# Fitting a minibinder to a tryptophan-rich helical surface

The site on this target, a reverse transcriptase zinc-binding domain-containing protein from Eleusine coracana subsp. coracana, mixes bulky tryptophans and aliphatic side chains with charged and polar groups. A binder has to cover the greasy parts without stranding a charge or burying an unpaired hydrogen-bonding group.

Target sequence: MIEHLLIRCVFSRDIWHHVLQWIGLAELQPRGDEASFNTWWRRASQRARKDTRKGLNSIIILTSWFLWKYRNRVVFDAHTPRPQILISEIRDEAKCWALAGAKRLGRILSQ

Starting 63-residue binder: MDKEEEIKIMAKFIEEFEKYDKKDGKKIIKKAKRELKKHKDNKQYAEMYQFMIELGPLFLEED

Structure prediction before any mutation:
Amino acid sequence: MIEHLLIRCVFSRDIWHHVLQWIGLAELQPRGDEASFNTWWRRASQRARKDTRKGLNSIIILTSWFLWKYRNRVVFDAHTPRPQILISEIRDEAKCWALAGAKRLGRILSQ
Amino acid sequence: MDKEEEIKIMAKFIEEFEKYDKKDGKKIIKKAKRELKKHKDNKQYAEMYQFMIELGPLFLEED
């Protein structure tokens, strides 16, 4: 189930921590008592400043997209999980999104 | 398909959920299902819309 992949898995929580730490929002990462993606997302959105909320949502979708693709590679291709490689790919892609016109994401990356 | 098109599609997906009530979120998922059928022979589009179909319900979780 995708929710278990995104929010419950230890690998995924490590990814969320490092990605959000990279942009200075580590306090918004999933908490241990948040078993639901919706519960976490609502809290993070409410805690984020209004001017950073759209950038945060962009990074949440981007990270979820990479986790989802990575699950497909690990499950179907028997790849060993490599969190540092995935974190690096997410950072590079976020920069590409900002350069292509995702201005609110670009503002978060500039902090 | 290039990065600019991918980004536009994902950005629209995000914007719809930022504004949604539950009815609007279900419409977004239905739209993604239609787009998946429309683009079934394009692996990049199909993968992206399949992701949206799987992710979308998580934003609509019961109160």
């Amino acid at each position: 189930m995708i929710e278990h992949l995104l929010i419950r898995c230890v690998f995924s929580r490590d990814i969320w921590h490092h990605v959000l730490q990279w942009i200075g929002l580590a306090e918004l990462q999933p908490r241990g008592d948040e078993a639901s993606f919706n519960t976490w997302w609502r809290r993070a959105s409410q805690r984020a400043r209004k001017d950073t909320r759209k950038g945060l949502n962009s990074i949440i979708i981007l990270t979820s997209w990479f986790l989802w693709k990575y699950r497909n590679r690990v499950v179907f291709d028997a790849h060993t999980p490599r969190p540092q490689i995935l974190i690096s790919e997410i950072r590079d892609e976020a920069k590409c999104w900002a350069l292509a016109g995702a201005k609110r994401l670009g503002r978060i990356l500039s902090q | 398909m290039d990065k600019e098109e991918e980004i536009k599609i994902m950005a629209k997906f995000i914007e719809e959920f930022e504004k949604y009530d539950k009815k609007d979120g279900k419409k977004i998922i239905k739209k993604a299902k239609r787009e998946l059928k429309k683009h079934k022979d394009n692996k990049q589009y199909a993968e992206m819309y399949q992701f949206m179909i799987e992710l979308g319900p998580l934003f609509l979780e019961e109160d």

Every structure and outcome here is computed, and nothing has been measured. Substitutions are always in the binder. Each mutant is built on and compared with the best design so far, the reference, and its substitutions carry forward only if it improves on it.

## Mutant 1

The binder bearing asparagine in place of Tyr20 is predicted to perform like the reference. Neither side chain makes steady target contact from this loop, so the starting design stays.

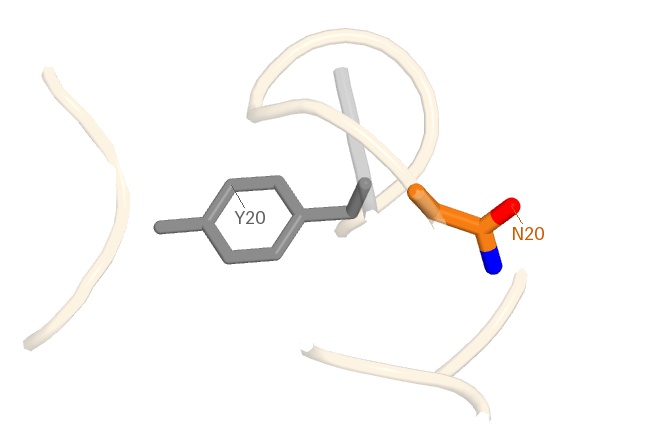
Asparagine in place of Tyr20, with the old side chain gray and the new one orange; target residues, blue in the close-ups, are too distant to appear. Dashes in these pictures mark polar contacts in a single prediction; the text follows the consensus of the predictions, so the two can differ.

## Mutant 2

This mutant has histidine in place of Met10 and tryptophan in place of Phe51. Predicted verdict: an impaired binder. His10 still meets the target's Trp65 and Trp97, while Trp51 trades the target's Ser64 for Ile61. Added polarity or bulk may fit poorly, but the two effects cannot be separated.

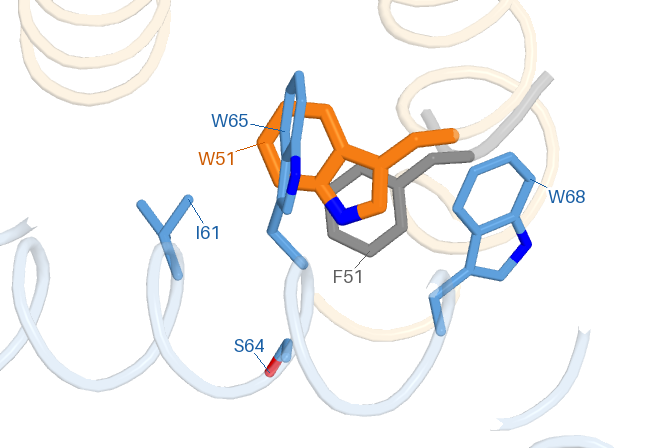
Tryptophan in place of Phe51, with target Ile61, Ser64, Trp65 and Trp68.

## Mutant 3

With leucine in place of both Ala11 and Glu18, asparagine in place of Tyr20 and valine in place of Phe59, the modelled interaction strengthens. Leu11 reaches the target's Trp97 and Ala102, which alanine did not. Position 18 moves from the target's Lys54 to Trp41, Asn57 and Ile61. The extra hydrophobic coverage plausibly outweighs position 59 losing the target's Ile61 and a backbone hydrogen bond to Asn38. All four carry forward.

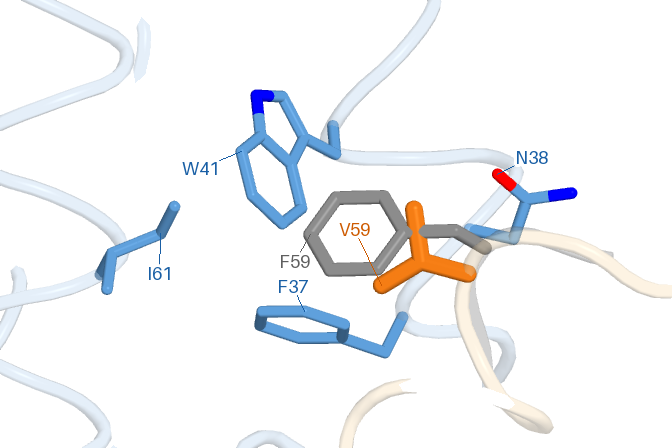
Valine in place of Phe59, with target Phe37, Asn38, Trp41 and Ile61.

## Mutant 4

With valine in place of Ile14, the predicted complex seems more tightly bound. Valine keeps the target's Ile61 and Trp97 and adds Ser58, while binder Glu47 gains a hydrogen bond to target Asn72. Losing one carbon may let the first helix seat better. This becomes the reference.

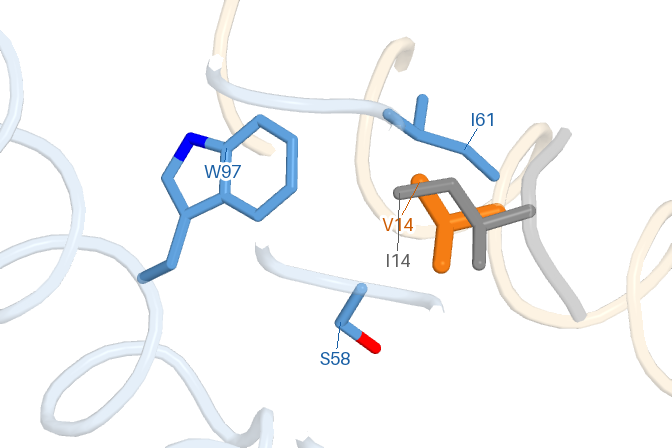
Valine in place of Ile14, with target Ser58, Ile61 and Trp97.

## Mutant 5

With glutamate in place of Lys3, phenylalanine in place of Leu11, arginine in place of Glu47 and proline in place of Gln50, predicted binding is far weaker. No reliable pose emerges. The charge reversals could turn Lys3's salt bridge to target Glu93 into repulsion and set arginine against target Lys69, while proline may disrupt the third helix.

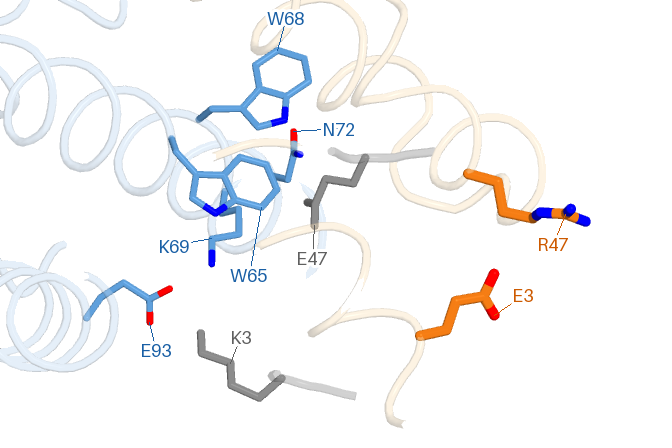
Arginine in place of Glu47 and glutamate in place of Lys3, overlaid on the earlier pose with target Trp65, Trp68, Lys69, Asn72 and Glu93.

## Mutant 6

When glutamate is put in place of Phe51, binding is expected to weaken drastically. The ring lay against the target's Ile2, Ser64, Trp65 and Trp68, and this change alone leaves the binder's placement uncertain. A carboxylate probably pays heavily to shed water in so nonpolar a spot.

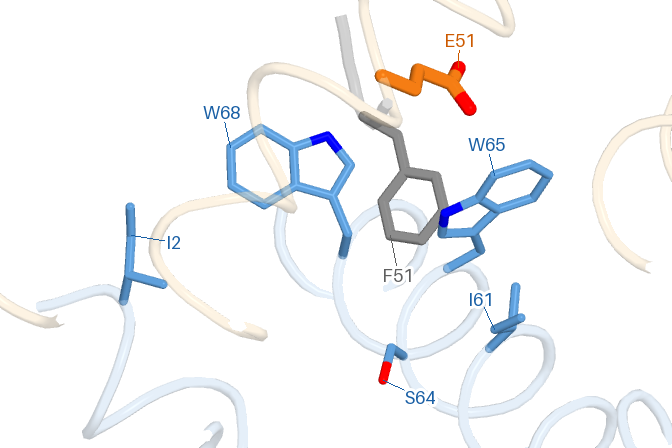
Glutamate in place of Phe51, with target Ile2, Ile61, Ser64, Trp65 and Trp68.

## Mutant 7

The binder bearing tryptophan in place of Phe13 and isoleucine in place of Phe51 is predicted to underperform the reference badly. Position 13 loses the target's Ile61, and Ile51 retains only the target's Trp65 and Trp68. Both substitutions are hydrophobic, which suggests that shape matters too.

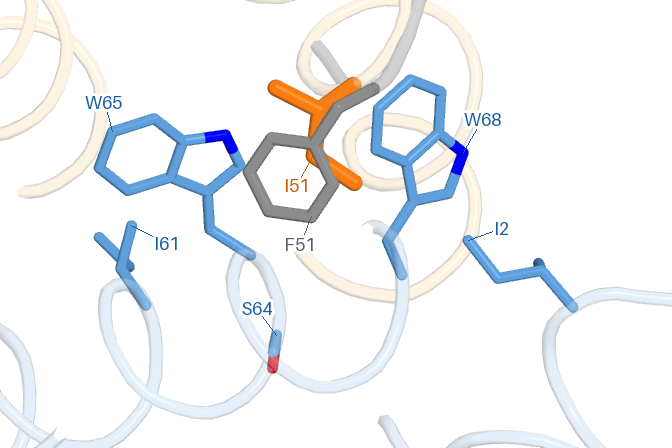
Isoleucine in place of Phe51, with target Ile2, Ile61, Ser64, Trp65 and Trp68.

## Mutant 8

Next come tyrosine in place of Glu6 and lysine in place of Glu54. Predicted verdict: an equivalent binder. Tyr6 hydrogen-bonds to the target's Trp65 and Glu93, but the salt bridges to target Lys69 and Glu93 disappear. Lys54 keeps the target's Trp68 and loses Ile2. Gains and losses may cancel, and neither substitution is kept.

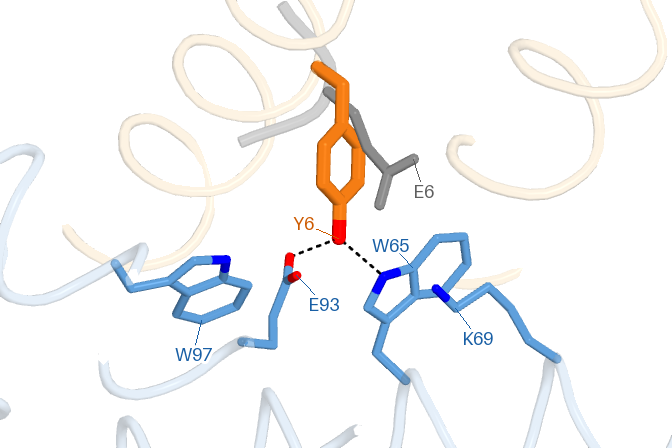
Tyrosine in place of Glu6, with target Trp65, Lys69, Glu93 and Trp97.

## Mutant 9

In the mutant with leucine in place of Glu47 and valine in place of Phe51, the modelled interaction is greatly weakened, with no dependable pose. Leucine cannot reproduce Glu47's hydrogen bond to target Asn72, and valine probably underfills the space beside target Trp65 and Trp68.

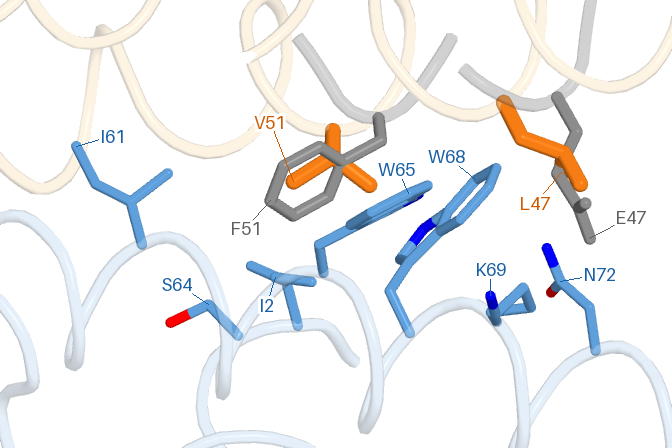
Leucine in place of Glu47 and valine in place of Phe51, with target residues including Trp65, Trp68 and Asn72.

## Mutant 10

With serine in place of Phe13, tyrosine in place of Phe17, phenylalanine in place of Leu55 and aspartate in place of Leu58, the predicted complex seems far more loosely bound. Phe55 spreads across much more target surface, but Ser13 loses the target's Ile61 and Asp58 loses its Glu3 and Phe37. Extra contact at one position apparently does not make up for the other changes.

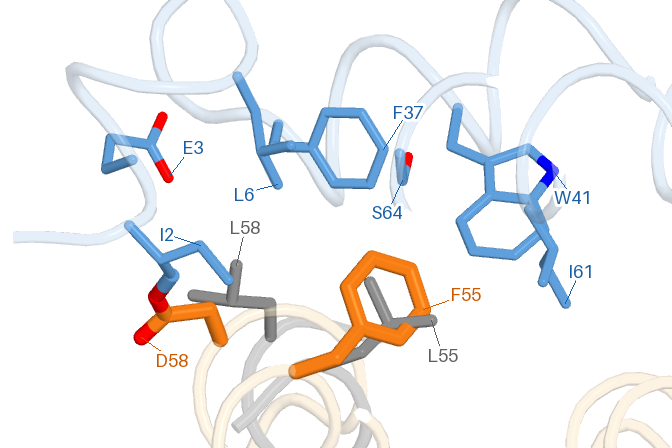
Phenylalanine in place of Leu55 and aspartate in place of Leu58, with target residues including Ile2, Phe37, Trp41 and Ile61.

## Mutant 11

All told, the mutant with threonine in place of Asp2, lysine in place of Arg34, valine in place of Ala46 and methionine in place of Glu54 is predicted to bind more strongly. Only position 54 steadily touches the target, at Ile2 and Trp68 as before. Methionine plausibly suits those nonpolar partners better, though its effect is not isolated. Binder Phe17 and Phe51 also gain target Ile61. All four enter the reference.

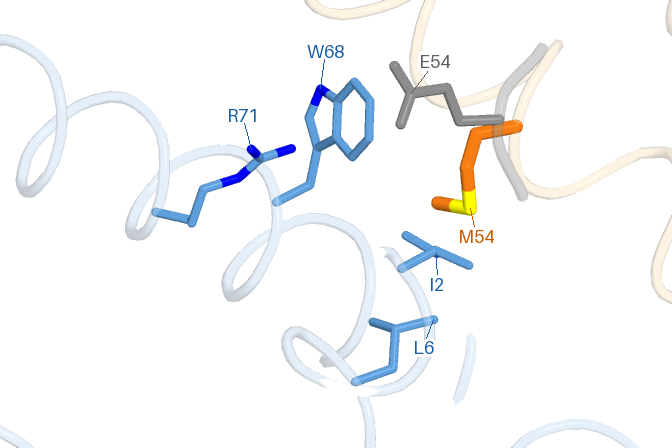
Methionine in place of Glu54, with target Ile2, Leu6, Trp68 and Arg71.

## Mutant 12

With methionine in place of Phe51, tyrosine in place of both Leu58 and Asp63, and glutamine in place of Glu61, binding should weaken, by prediction. Tyr58 adds a hydrogen bond to target Glu3. However, Met51 gives up the target's Ile61 and Ser64, and position 61 loses its backbone hydrogen bond to target Arg42. Either loss could contribute.

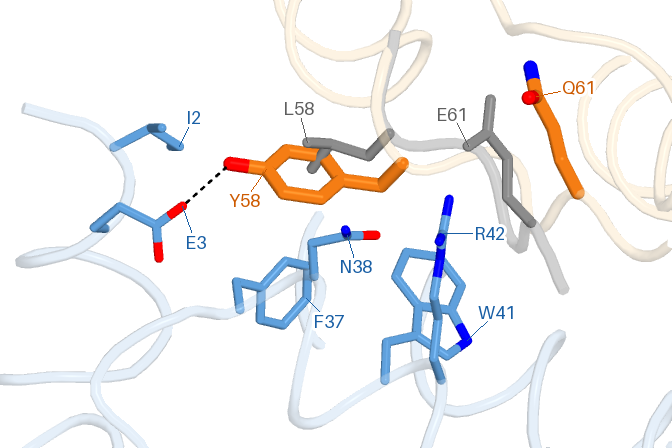
Tyrosine in place of Leu58 and glutamine in place of Glu61, with target residues including Glu3, Phe37 and Arg42.

## Mutant 13

The binder bearing alanine in place of Glu6, Phe17 and Glu61, and glycine in place of Met10, is predicted to fall far below the reference. Its position on the target is unresolved. The truncations remove side chains that met the target's Trp41, Ile61, Trp65, Lys69 and Trp97, and glycine may also loosen the helix.

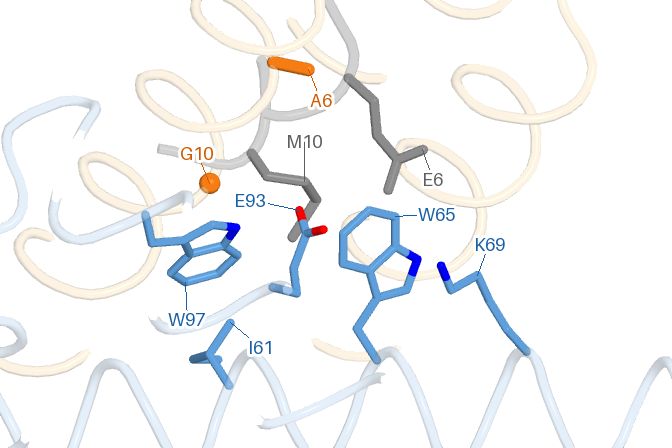
Alanine in place of Glu6 and glycine in place of Met10, with target Ile61, Trp65, Lys69, Glu93 and Trp97.

## Mutant 14

Here asparagine stands in place of Asp63. Predicted verdict: an equivalent binder. The terminal aspartate only grazed target Arg42, so losing that contact seems to cost little. The reference stays.

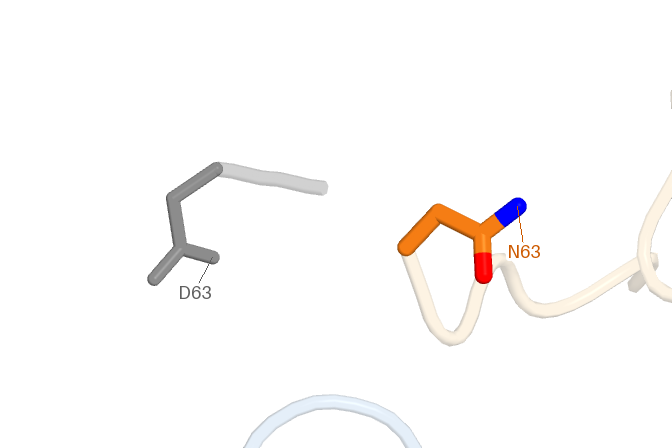
Asparagine in place of Asp63, with no target residue near enough to draw.

## Mutant 15

In the mutant with alanine in place of Glu6, tyrosine in place of Phe51, phenylalanine in place of Leu55 and serine in place of Leu60, the modelled interaction is severely weakened. No trustworthy pose shows why. Larger side chains may crowd the target's Ile61, while the smaller ones would forfeit contacts with its Trp65, Lys69 and Trp41.

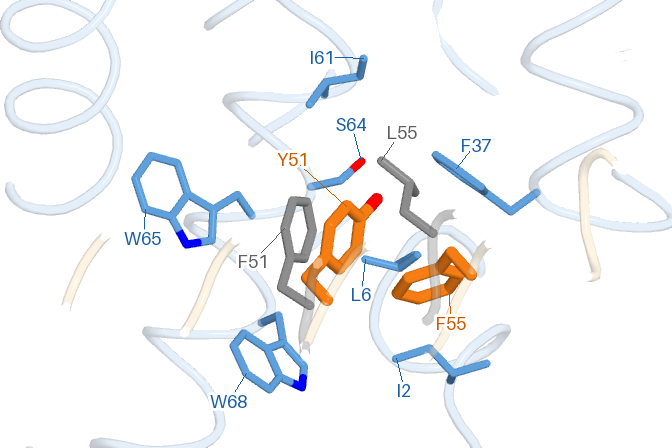
Tyrosine in place of Phe51 and phenylalanine in place of Leu55, with target residues including Ile61, Trp65 and Trp68.

## Mutant 16

With methionine in place of Phe13, arginine in place of Phe17, histidine in place of Leu55 and glutamate in place of Leu58, the predicted complex seems much looser. The binder finds no convincing placement. The original side chains covered the target's Phe37, Trp41 and Ile61, a patch likely to resist polar and charged replacements.

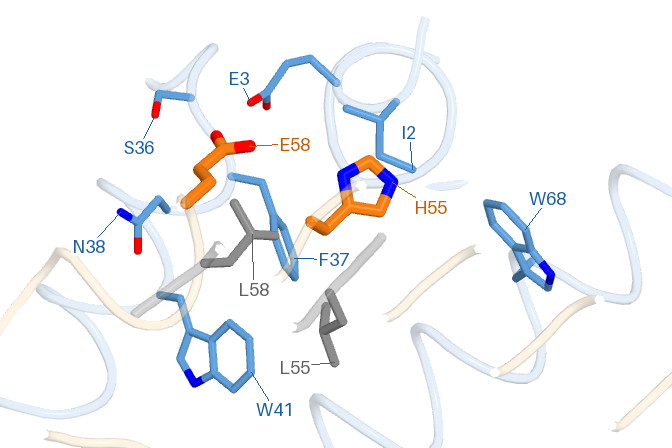
Glutamate in place of Leu58 and histidine in place of Leu55, overlaid on the earlier pose with target residues including Glu3, Phe37 and Trp41.

## Mutant 17

All told, the mutant with threonine in place of Leu18, isoleucine in place of Leu55, tryptophan in place of Leu60 and aspartate in place of Glu61 is predicted to bind more weakly. Thr18 loses the target's Lys54, and Ile55 exchanges target Ile61 for Phe37. Trp60 leaves the target's Trp41 and Arg42, and position 61 loses its backbone hydrogen bond to the latter. These losses may add up.

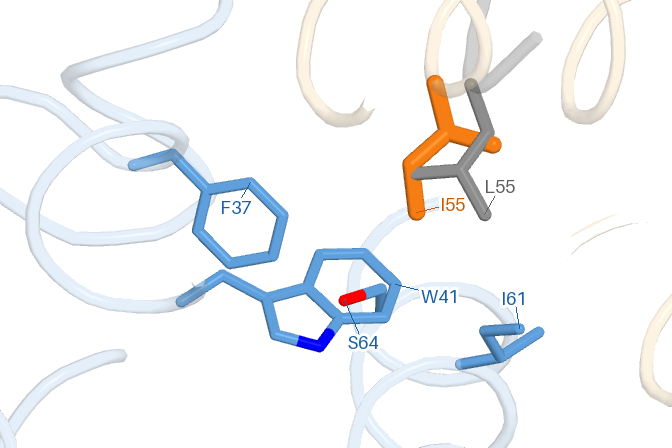
Isoleucine in place of Leu55, with target Phe37, Trp41, Ile61 and Ser64.

## Mutant 18

When valine is put in place of Ile29 and aspartate in place of Val59, binding is expected to strengthen. Val59 only brushed the target's Asn38 and Arg42, whereas Asp59 makes backbone hydrogen bonds to both and a salt bridge to the arginine. That pairing is the likelier cause, although position 29, away from the interface, could act through the fold. Both carry forward.

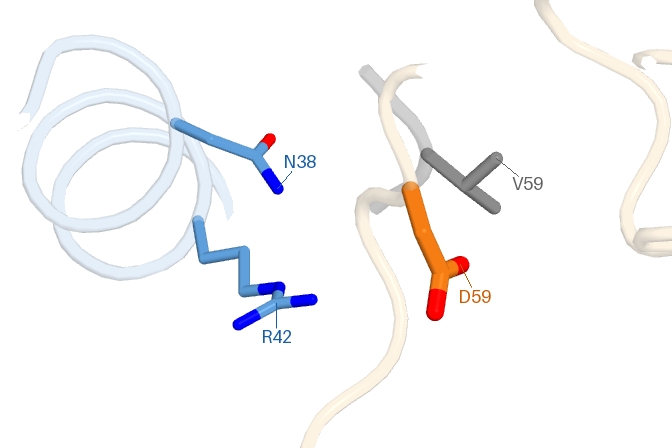
Aspartate in place of Val59, with target Asn38 and Arg42.

## Mutant 19

The binder bearing aspartate in place of Glu47 is predicted to perform like the reference. The shorter acid loses the target's Trp65, Lys69 and Asn72 but adds hydrogen bonding to Trp68, which may compensate. Glutamate stays.

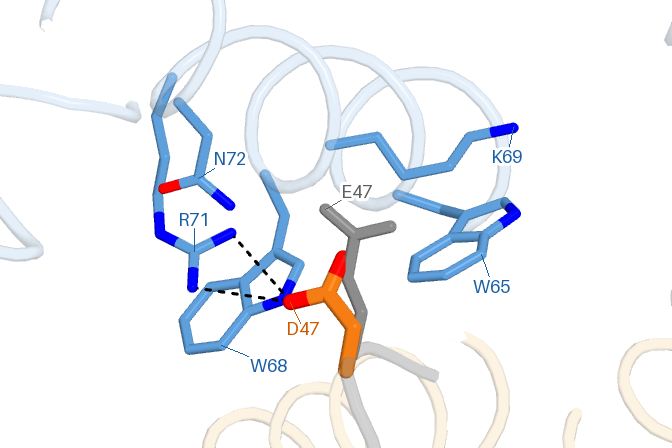
Aspartate in place of Glu47, with target Trp65, Trp68, Lys69, Arg71 and Asn72.

## What the predictions favor

The best design is mutant 18, predicted to bind far better than the start, with a confidently modelled interface.

Final sequence: MTKEEEIKIMLKFVEEFLKNDKKDGKKIVKKAKKELKKHKDNKQYVEMYQFMIMLGPLDLEED

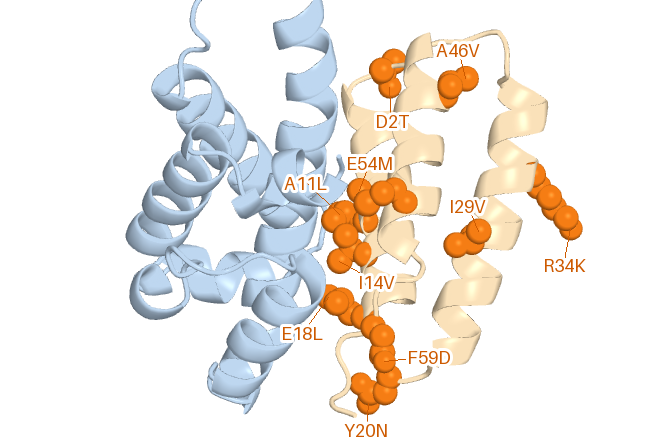
The final complex, with the target pale blue, the binder pale orange and side chains that differ from the start as orange spheres.

The predictions favor a closely fitted hydrophobic center. Binder Phe51 has the clearest support, lying against the target's Ile61, Ser64, Trp65 and Trp68. Every mutant replacing it fares worse, though only glutamate is tested alone. On the first helix, Met10 and Leu11 cover target Trp97, and valine is preferred to isoleucine at 14. Binder Phe13, Phe17, Leu18 and Leu55 surround target Ile61, while Met54, Leu58 and Leu60 extend the nonpolar cover to target Trp68, Phe37 and Trp41.

At the rim, the models favor matched polar partners: Asp59 for target Arg42, either acid at 47 near target Trp68, and a hydrogen-bonding side chain at 6 for target Trp65. Binder positions 20 and 63 tolerate the changes tried. They argue against charge in the hydrophobic center and, less directly, against stripping its side chains or adding bulk just to gain contacts.